User: An asparagine on a helix of Endoribonuclease L-PSP, from Bacillota, meets all three heavy-chain binding loops of this antibody Fv.

Target: MSIRIISTVKAPGAVGPYSQAVKAGDFLFASGQLGINPATGKLPDGAAAQAEQSLKNVGAILQDAGVSYDDVVKTTVYLSNMNDFGAVNAVYASFFKKTLPARSCVEIGKLPMNGDVEVEVVAYCK

Starting design: VH: QVQLVQSGAEVKKPGASVKVSCKASGYSVTNTLIHWVRQAPGQGLEWMGYINFGSGETKYNEKFKGKATMTSDTSASTAYMELSSLRSDDTAVYYCARQNIFETKLDYWGQGTTVTVSS VL: DIVMTQSPSTLSASVGDRVTITCKASQSIRFLLAWYQQKPGKAPKLLISDANKLQSGVPSRFSGSGSGTEFTLTISSLQPDDFATYFCQQSYSSPLTFGQGTKLEIK

Computed backbone of the complex, before any changes:
Amino acid sequence: MSIRIISTVKAPGAVGPYSQAVKAGDFLFASGQLGINPATGKLPDGAAAQAEQSLKNVGAILQDAGVSYDDVVKTTVYLSNMNDFGAVNAVYASFFKKTLPARSCVEIGKLPMNGDVEVEVVAYCK
Amino acid sequence: QVQLVQSGAEVKKPGASVKVSCKASGYSVTNTLIHWVRQAPGQGLEWMGYINFGSGETKYNEKFKGKATMTSDTSASTAYMELSSLRSDDTAVYYCARQNIFETKLDYWGQGTTVTVSS
Amino acid sequence: DIVMTQSPSTLSASVGDRVTITCKASQSIRFLLAWYQQKPGKAPKLLISDANKLQSGVPSRFSGSGSGTEFTLTISSLQPDDFATYFCQQSYSSPLTFGQGTKLEIK
């Protein structure tokens, strides 16, 4: 079994002891993506904008690994406030149209940088 | 039948306060937000903030922090908005509007409450 | 704040006309835009959500299109009941903001 580290400049760089993603066997495990704009290093204002940027960052990681949103089998959506679910879900739906991944969505105490949204994915790389 | 019924018109003097009510019926208020939107005479619509009906959690438009206080009473299915330190430019119609937290739309609106502030 | 600018401010039209109202956002709001109809003395009524999703009970002559920064509300054949003021509203970023309104008047 091989383990391959995924790293791309088109998503926010790892700023601690973690990888942007790890491919283990046939599965890609991507780190949770805040809505950080990789060019500015900043979060945009609002949960919908952060969800969009988070999912774009996920897309950059998937592309570097040679897969797409259609290969994602599991998502976990972390929200600082469940009242933002509607806006976040509307944006989310625009990225996952063919294969709908299994999904968890939870409200949590606090995200890094006081973020509104973080999205974590697992993809199947066959 | 989803319905939001607001309290009646109010006439106040500058410096006073007013508390507007919004009673919800015909649906479960859990997992819903009540938004407050104002419309000054002859003007457009201005979002003031929301309250989560069940949890009491609020989010305010920064413009109205310190002016508006939103509360809810889940057992009475009623949301409230209190405006403090009223000024003549607070004269407006105040609407409540419902959002299911799983959606983005404001699908049902109260009939509006006219608040007139005059000396 | 995201500024929503509608055009025209006033539109005169006759029954049977096709009318188009536009709404421009100061930055991308993707598709998170709603259209409302308001008649004098009444609360706004939701017509369209998410740019193009027609609400239940709204006549099919109403349609919405657009994404990003530019959006259109179209009434394909104007009826007497359609003379009102129309507002767009974005739900992409807090604070939620409305366009200034377009008054649709009988010619």
């Amino acid at each position: 079994m091989s383990i391959r580290i995924i790293s791309t400049v088109k998503a926010p760089g790892a700023v601690g002891p973690y990888s942007q993603a790890v491919k283990a066997g046939d599965f890609l495990f991507a780190s949770g993506q805040l809505g950080i704009n990789p060019a500015t290093g900043k979060l945009p204002d609002g949960a919908a904008a952060q969800a969009e940027q988070s999912l774009k960052n996920v897309g950059a990681i998937l592309q570097d690994a040679g897969v797409s949103y259609d290969d994602v089998v599991k998502t976990t959506v972390y929200l600082s406030n469940m009242n933002d679910f509607g806006a976040v879900n509307a944006v989310y739906a625009s990225f996952f149209k063919k294969t709908l991944p299994a999904r968890s969505c939870v409200e949590i105490g606090k995200l890094p940088m006081n973020g509104d949204v973080e999205v974590e994915v697992v993809a199947y790389c066959k | 039948q989803v319905q939001l019924v607001q309290s009646g018109a109010e006439v106040k003097k500058p410096g006073a306060s007013v508390k507007v009510s919004c009673k919800a019926s015909g649906y479960s208020v859990t997992n819903t937000l009540i938004h407050w939107v104002r419309q000054a005479p002859g003007q457009g619509l201005e979002w003031m903030g929301y309250i989560n009906f069940g949890s009491g959690e609020t989010k305010y438009n920064e413009k109205f922090k310190g002016k508006a206080t939103m509360t809810s009473d889940t057992s009475a299915s009623t949301a409230y908005m209190e405006l403090s330190s009223l000024r003549s430019d607070d004269t407006a119609v105040y609407y409540c509007a419902r959002q299911n937290i799983f959606e983005t739309k404001l699908d049902y609106w109260g009939q509006g409450t006219t608040v007139t502030v005059s000396s | 704040d995201i500024v929503m600018t509608q055009s025209p401010s006033t539109l005169s039209a006759s029954v049977g006309d096709r009318v188009t109202i536009t709404c421009k956002a100061s930055q991308s709001i993707r598709f998170l835009l709603a259209w409302y109809q308001q008649k004098p003395g009444k609360a706004p009524k939701l017509l369209i959500s998410d740019a193009n999703k027609l609400q239940s009970g709204v006549p099919s002559r109403f349609s919405g299109s657009g994404s990003g920064t530019e959006f259109t509300l179209t009434i394909s054949s104007l009826q007497p009941d359609d003379f009102a003021t129309y507002f767009c509203q974005q739900s992409y970023s807090s604070p939620l903001t409305f366009g200034q309104g377009t008054k649709l008047e009988i010619k």

How should I read the outcomes of editing it?

Model: Every structure and outcome here is predicted, not measured. Each step is compared with the reference, the best design so far. Numbering runs sequentially along each chain, without an antibody scheme, making that asparagine target N83.

User: The first step combines heavy-chain Y50H and I101Q with light-chain R30Y and Y92M. What happens?

Model: Both original heavy-chain residues touch target N83, while the light-chain pair bond with target E52. Computed binding goes down sharply. No reliable pose emerges, so the contacts cannot show which edit matters.

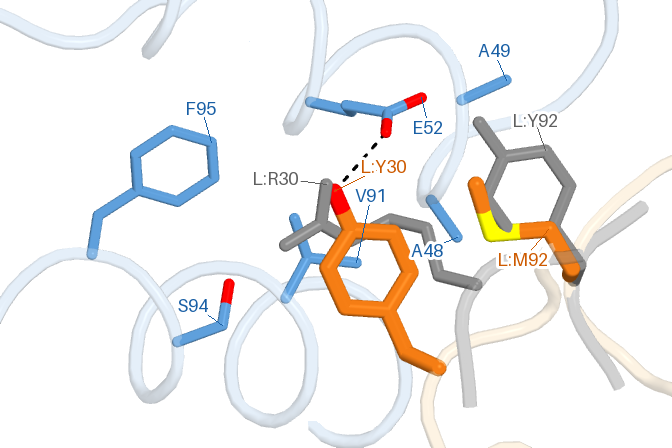
Light-chain R30Y and Y92M near target A48, A49 and E52, with old side chains gray, new ones orange and target residues blue. Dashes in these pictures mark polar contacts in a single prediction; the description keeps to bonds found in a majority of the models.

User: What about light-chain R30L alone?

Model: The arginine forms a salt bridge with target E52, hydrogen-bonds to target S94 and lies against V91 and F95. Computed binding goes up, and this becomes the reference. Leucine simply rests against target E52 and V91. Perhaps arginine's polar bonds do not repay the cost of stripping water from its charge.

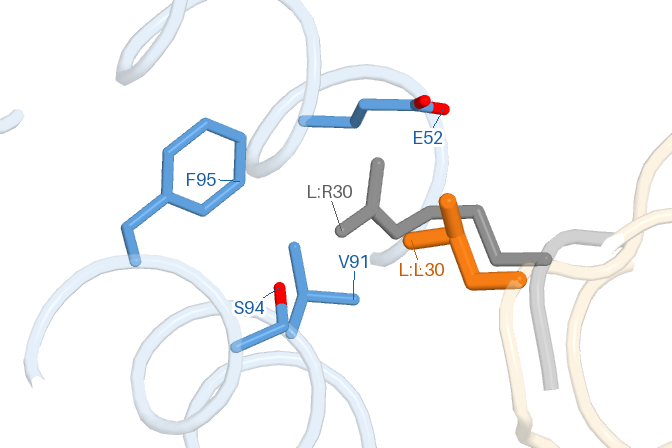
Light-chain R30L beside target E52, V91, S94 and F95.

User: And light-chain Y92F?

Model: The tyrosine covers target A48 and A49 and hydrogen-bonds to target E52. Computed binding holds about level, so the reference keeps tyrosine. Phenylalanine retains both alanine contacts without the bond, suggesting that the hydroxyl adds little.

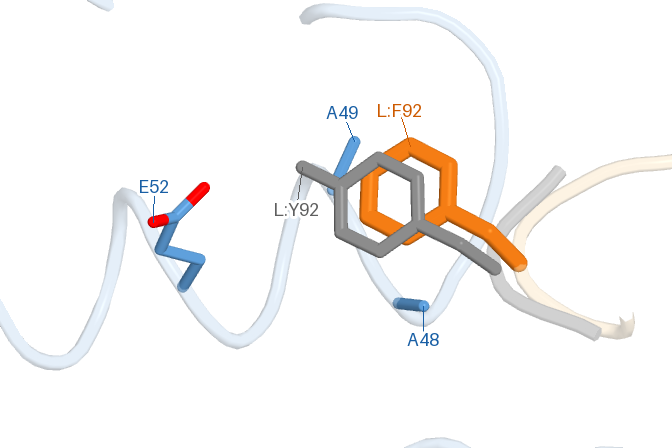
Light-chain Y92F with target A48, A49 and E52.

User: What do light-chain S93R and S94Y do together?

Model: Neither serine touches the target consistently in the reference. Computed binding goes up, and both edits carry forward. Arginine forms a salt bridge with target D45, tyrosine grazes target N83 and D84, and heavy-chain Y50 gains a hydrogen bond to target N83. The charge pair is a plausible contributor, though neither edit is tested alone.

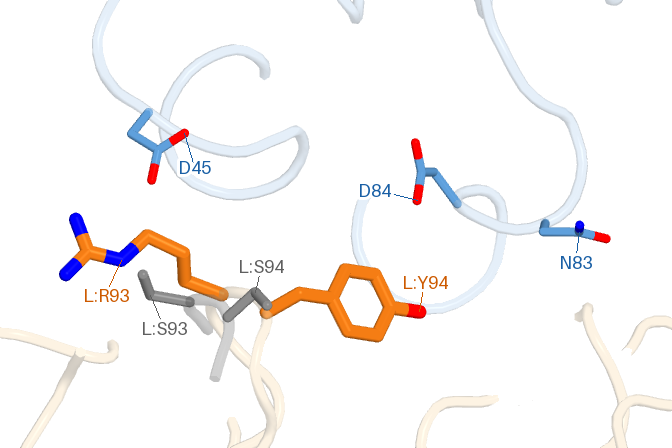
Light-chain S93R and S94Y near target D45, N83 and D84.

User: How about heavy-chain E103T with light-chain L32V?

Model: The glutamate brushes target G86, and the leucine lightly touches target A48, A87, A90 and V91. This pair sends computed binding down, leaving the reference unchanged. Threonine still brushes target G86, but valine reaches only A90. It may be too short for this nonpolar patch, although losing the glutamate could also matter.

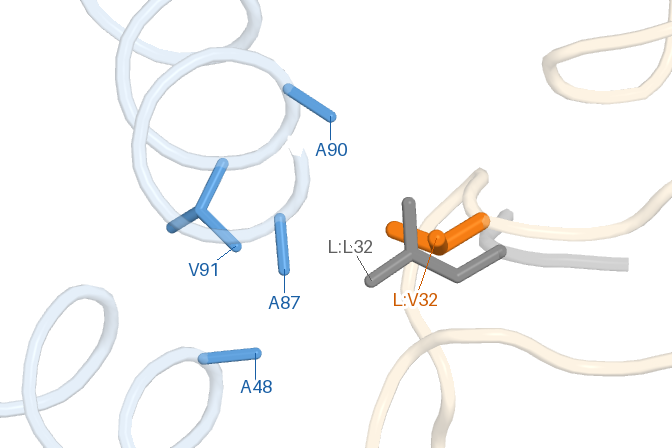
Light-chain L32V facing target A48, A87, A90 and V91.

User: What does heavy-chain F102Y do?

Model: The phenylalanine leans on target F85. Computed binding is essentially unchanged, and the reference stays. Tyrosine makes the same contact, so the shared ring probably does the work.

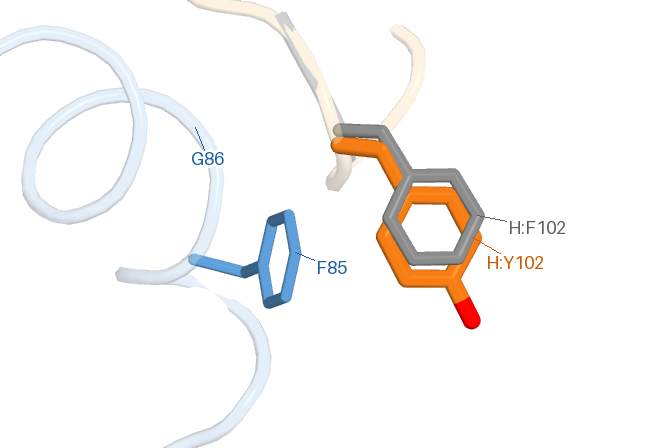
Heavy-chain F102Y beside target F85 and G86.

User: And heavy-chain E57T with light-chain L32E?

Model: Heavy-chain E57 hydrogen-bonds to target N81 and N83, while the leucine skims the nonpolar patch. Computed binding goes down steeply, and neither edit is kept. The pose is uncertain, but shortening a hydrogen-bonding side chain and placing a charge beside alanines could each be costly.

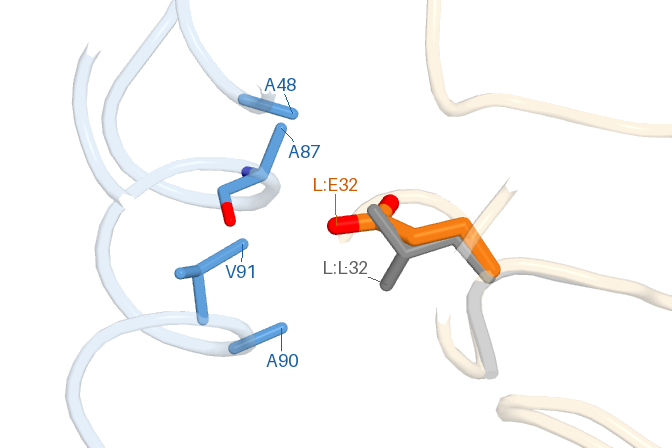
Light-chain L32E, laid onto the reference pose, near target A48, A87, A90 and V91.

User: What follows from heavy-chain N52W plus light-chain L32F?

Model: The asparagine nestles against target N83 and hydrogen-bonds to it; the leucine borders target A87 and A90. Computed binding goes far down, so the reference stands. There is no dependable pose to inspect. Tryptophan may sacrifice the bond, and either larger ring may crowd the interface.

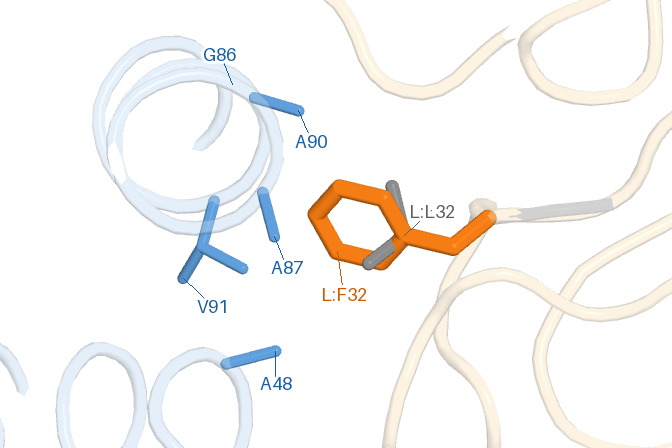
Light-chain L32F, overlaid on the reference pose, by target A48, A87, A90 and V91.

User: Suppose heavy-chain L33I and T104K join light-chain L32D and Y92E?

Model: Heavy-chain L33 touches target N83, and heavy-chain T104 touches target G86 and A87. The light-chain pair face the alanine-rich surface around target A48. Computed binding goes down heavily, and all four are discarded. No pose is trustworthy, though three new charges beside largely nonpolar surface seem a poor match.

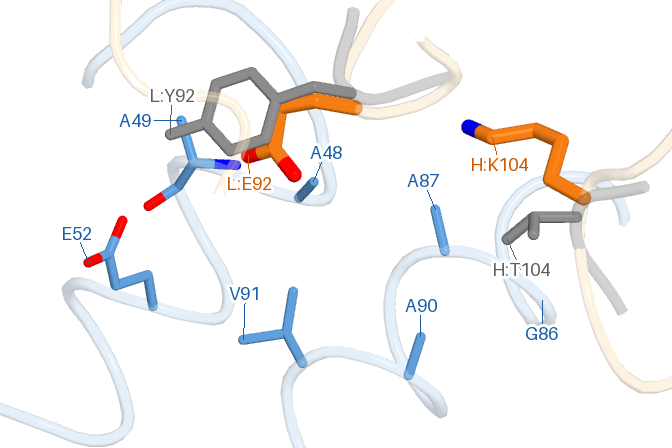
Heavy-chain T104K and light-chain Y92E, placed on the reference pose, near target A48, E52, G86 and A87.

User: What about heavy-chain Y50H and T104V?

Model: The tyrosine touches and hydrogen-bonds to target N83; the threonine sits against target G86 and A87. Computed binding again goes down sharply, and the reference holds. Valine preserves threonine's contacts, but histidine makes no lasting contact, and heavy-chain E57 loses its bond to target N83. That disrupted network may explain the loss, without clearing valine.

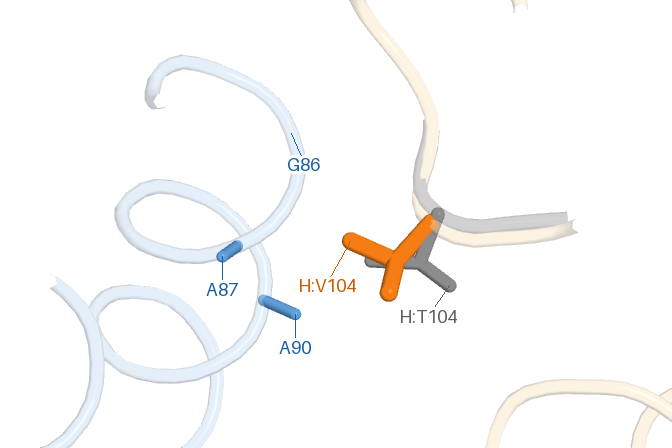
Heavy-chain T104V with target G86, A87 and A90.

User: And heavy-chain F102G with T104W?

Model: The original residues cover target F85, G86 and A87 between them. Computed binding goes down a long way, so neither edit survives. Without a credible pose, I can only infer that glycine gives up useful ring contact or that tryptophan is too bulky against the helix.

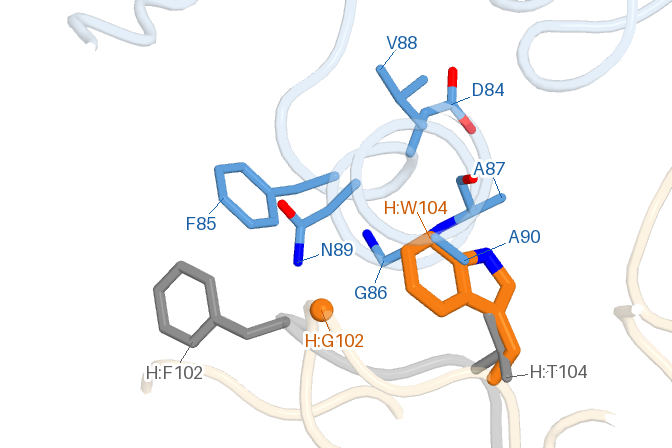
Heavy-chain F102G and T104W, superimposed on the reference pose, around target F85, G86 and A87.

User: How does a step with heavy-chain F102Y and L106M and light-chain L30N and Q55H fare?

Model: Heavy-chain F102 meets target F85, light-chain L30 meets target E52 and V91, and the other two lack stable contacts. Computed binding goes up, and all four enter the reference. Tyrosine now reaches target M82 as well as F85, while asparagine only grazes target E52, V91 and S94. The new methionine and histidine make no steady contact.

Light-chain L32 settles onto target A87, A90 and V91, as heavy-chain T104 leaves target A87. Closer nonpolar packing may explain the gain, but no single edit earns the credit, and heavy-chain F102Y alone is neutral.

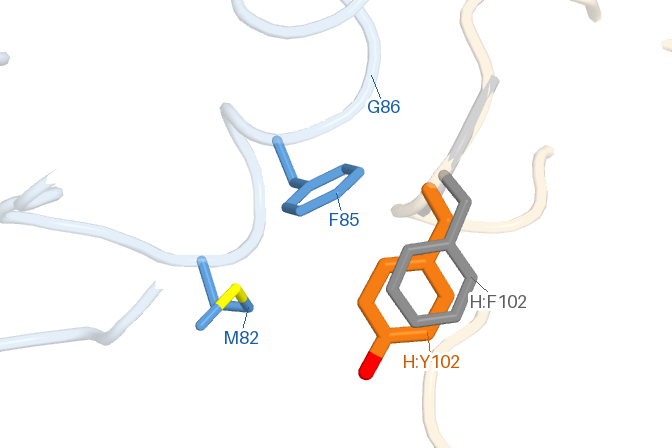
Heavy-chain F102Y alongside target M82, F85 and G86.

User: What if heavy-chain Y102F accompanies light-chain N30E?

Model: The tyrosine spans target M82 and F85, and the asparagine skims target E52, V91 and S94. Computed binding goes down greatly; the reference stays. Phenylalanine loses target M82. Glutamate hydrogen-bonds to target S94 but lies close to target E52, so charge repulsion may compound the lost packing.

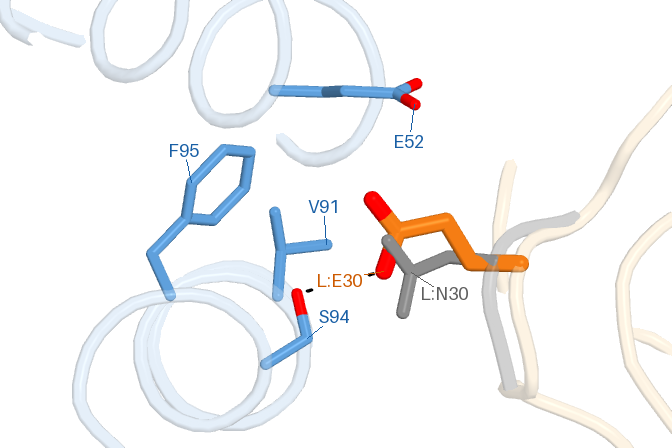
Light-chain N30E near target E52, V91, S94 and F95.

User: And heavy-chain T104H with light-chain Y92V?

Model: The threonine touches target G86; the tyrosine contacts target A48, A49 and E52. Computed binding goes far down, and both edits are dropped. Histidine touches target G86 and A87, while valine keeps the alanines without the E52 bond. Light-chain R93 trades its salt bridge with target D45 for a backbone hydrogen bond, and packing on target M82 and A90 thins. These shifts may outweigh a new bond from light-chain Y94 to target D84.

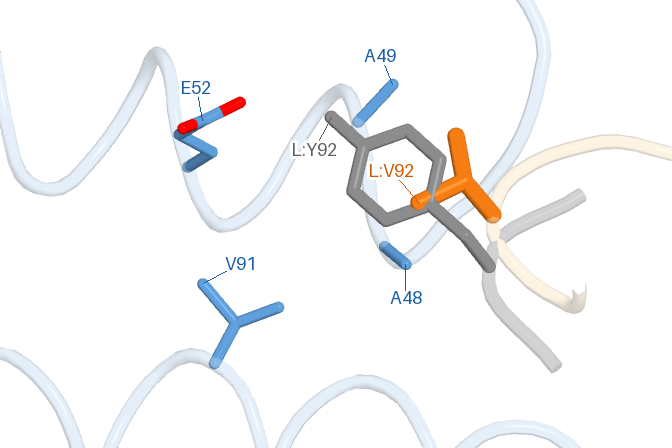
Light-chain Y92V beside target A48, A49, E52 and V91.

User: What about heavy-chain I101V with light-chain Y92I?

Model: Heavy-chain I101 rests on target M82 and N83 and bonds backbone to backbone with target G86. The tyrosine again contacts target A48, A49 and E52. Computed binding goes down steeply, so the reference remains. The new isoleucine retains only the alanine contacts. Valine keeps the backbone bond, but both it and heavy-chain Y102 lose target M82. Smaller side chains at either position may loosen the fit.

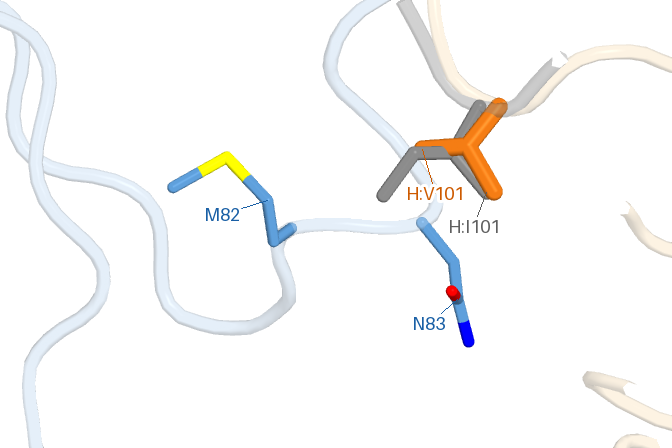
Heavy-chain I101V against target M82 and N83.

User: Which design is best overall, and what does this target want?

Model: The best carries heavy-chain F102Y and L106M with light-chain R30N, Q55H, S93R and S94Y. Its computed binding is far above the start's, and its interface is confidently predicted.

Final design: VH: QVQLVQSGAEVKKPGASVKVSCKASGYSVTNTLIHWVRQAPGQGLEWMGYINFGSGETKYNEKFKGKATMTSDTSASTAYMELSSLRSDDTAVYYCARQNIYETKMDYWGQGTTVTVSS VL: DIVMTQSPSTLSASVGDRVTITCKASQSINFLLAWYQQKPGKAPKLLISDANKLHSGVPSRFSGSGSGTEFTLTISSLQPDDFATYFCQQSYRYPLTFGQGTKLEIK

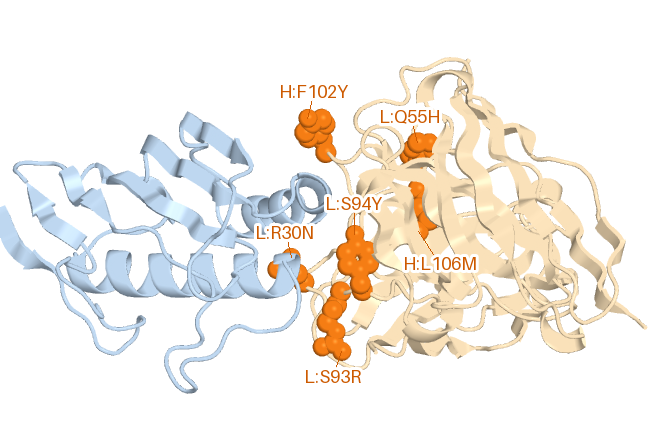
The final complex, with the target pale blue, the binder pale orange and side chains differing from the start as orange spheres.

The predictions favor surrounding target N83 with hydrogen bonds from heavy-chain N52 and E57 and nonpolar contact from heavy-chain L33 and I101. They favor aromatic rings at heavy-chain 102, against target M82 and F85, and at light-chain 92, over target A48 and A49. Light-chain L32 suits the target's A87, A90 and V91 patch, compact heavy-chain T104 fits against target G86, and positive light-chain R93 complements target D45. Light-chain 30 fares best uncharged.

The cautions come from combined edits and are less certain: avoid acids at light-chain 30, 32 and 92, bulk at heavy-chain 52 and 104, shrinking heavy-chain 101 or 102, and histidine in place of heavy-chain Y50.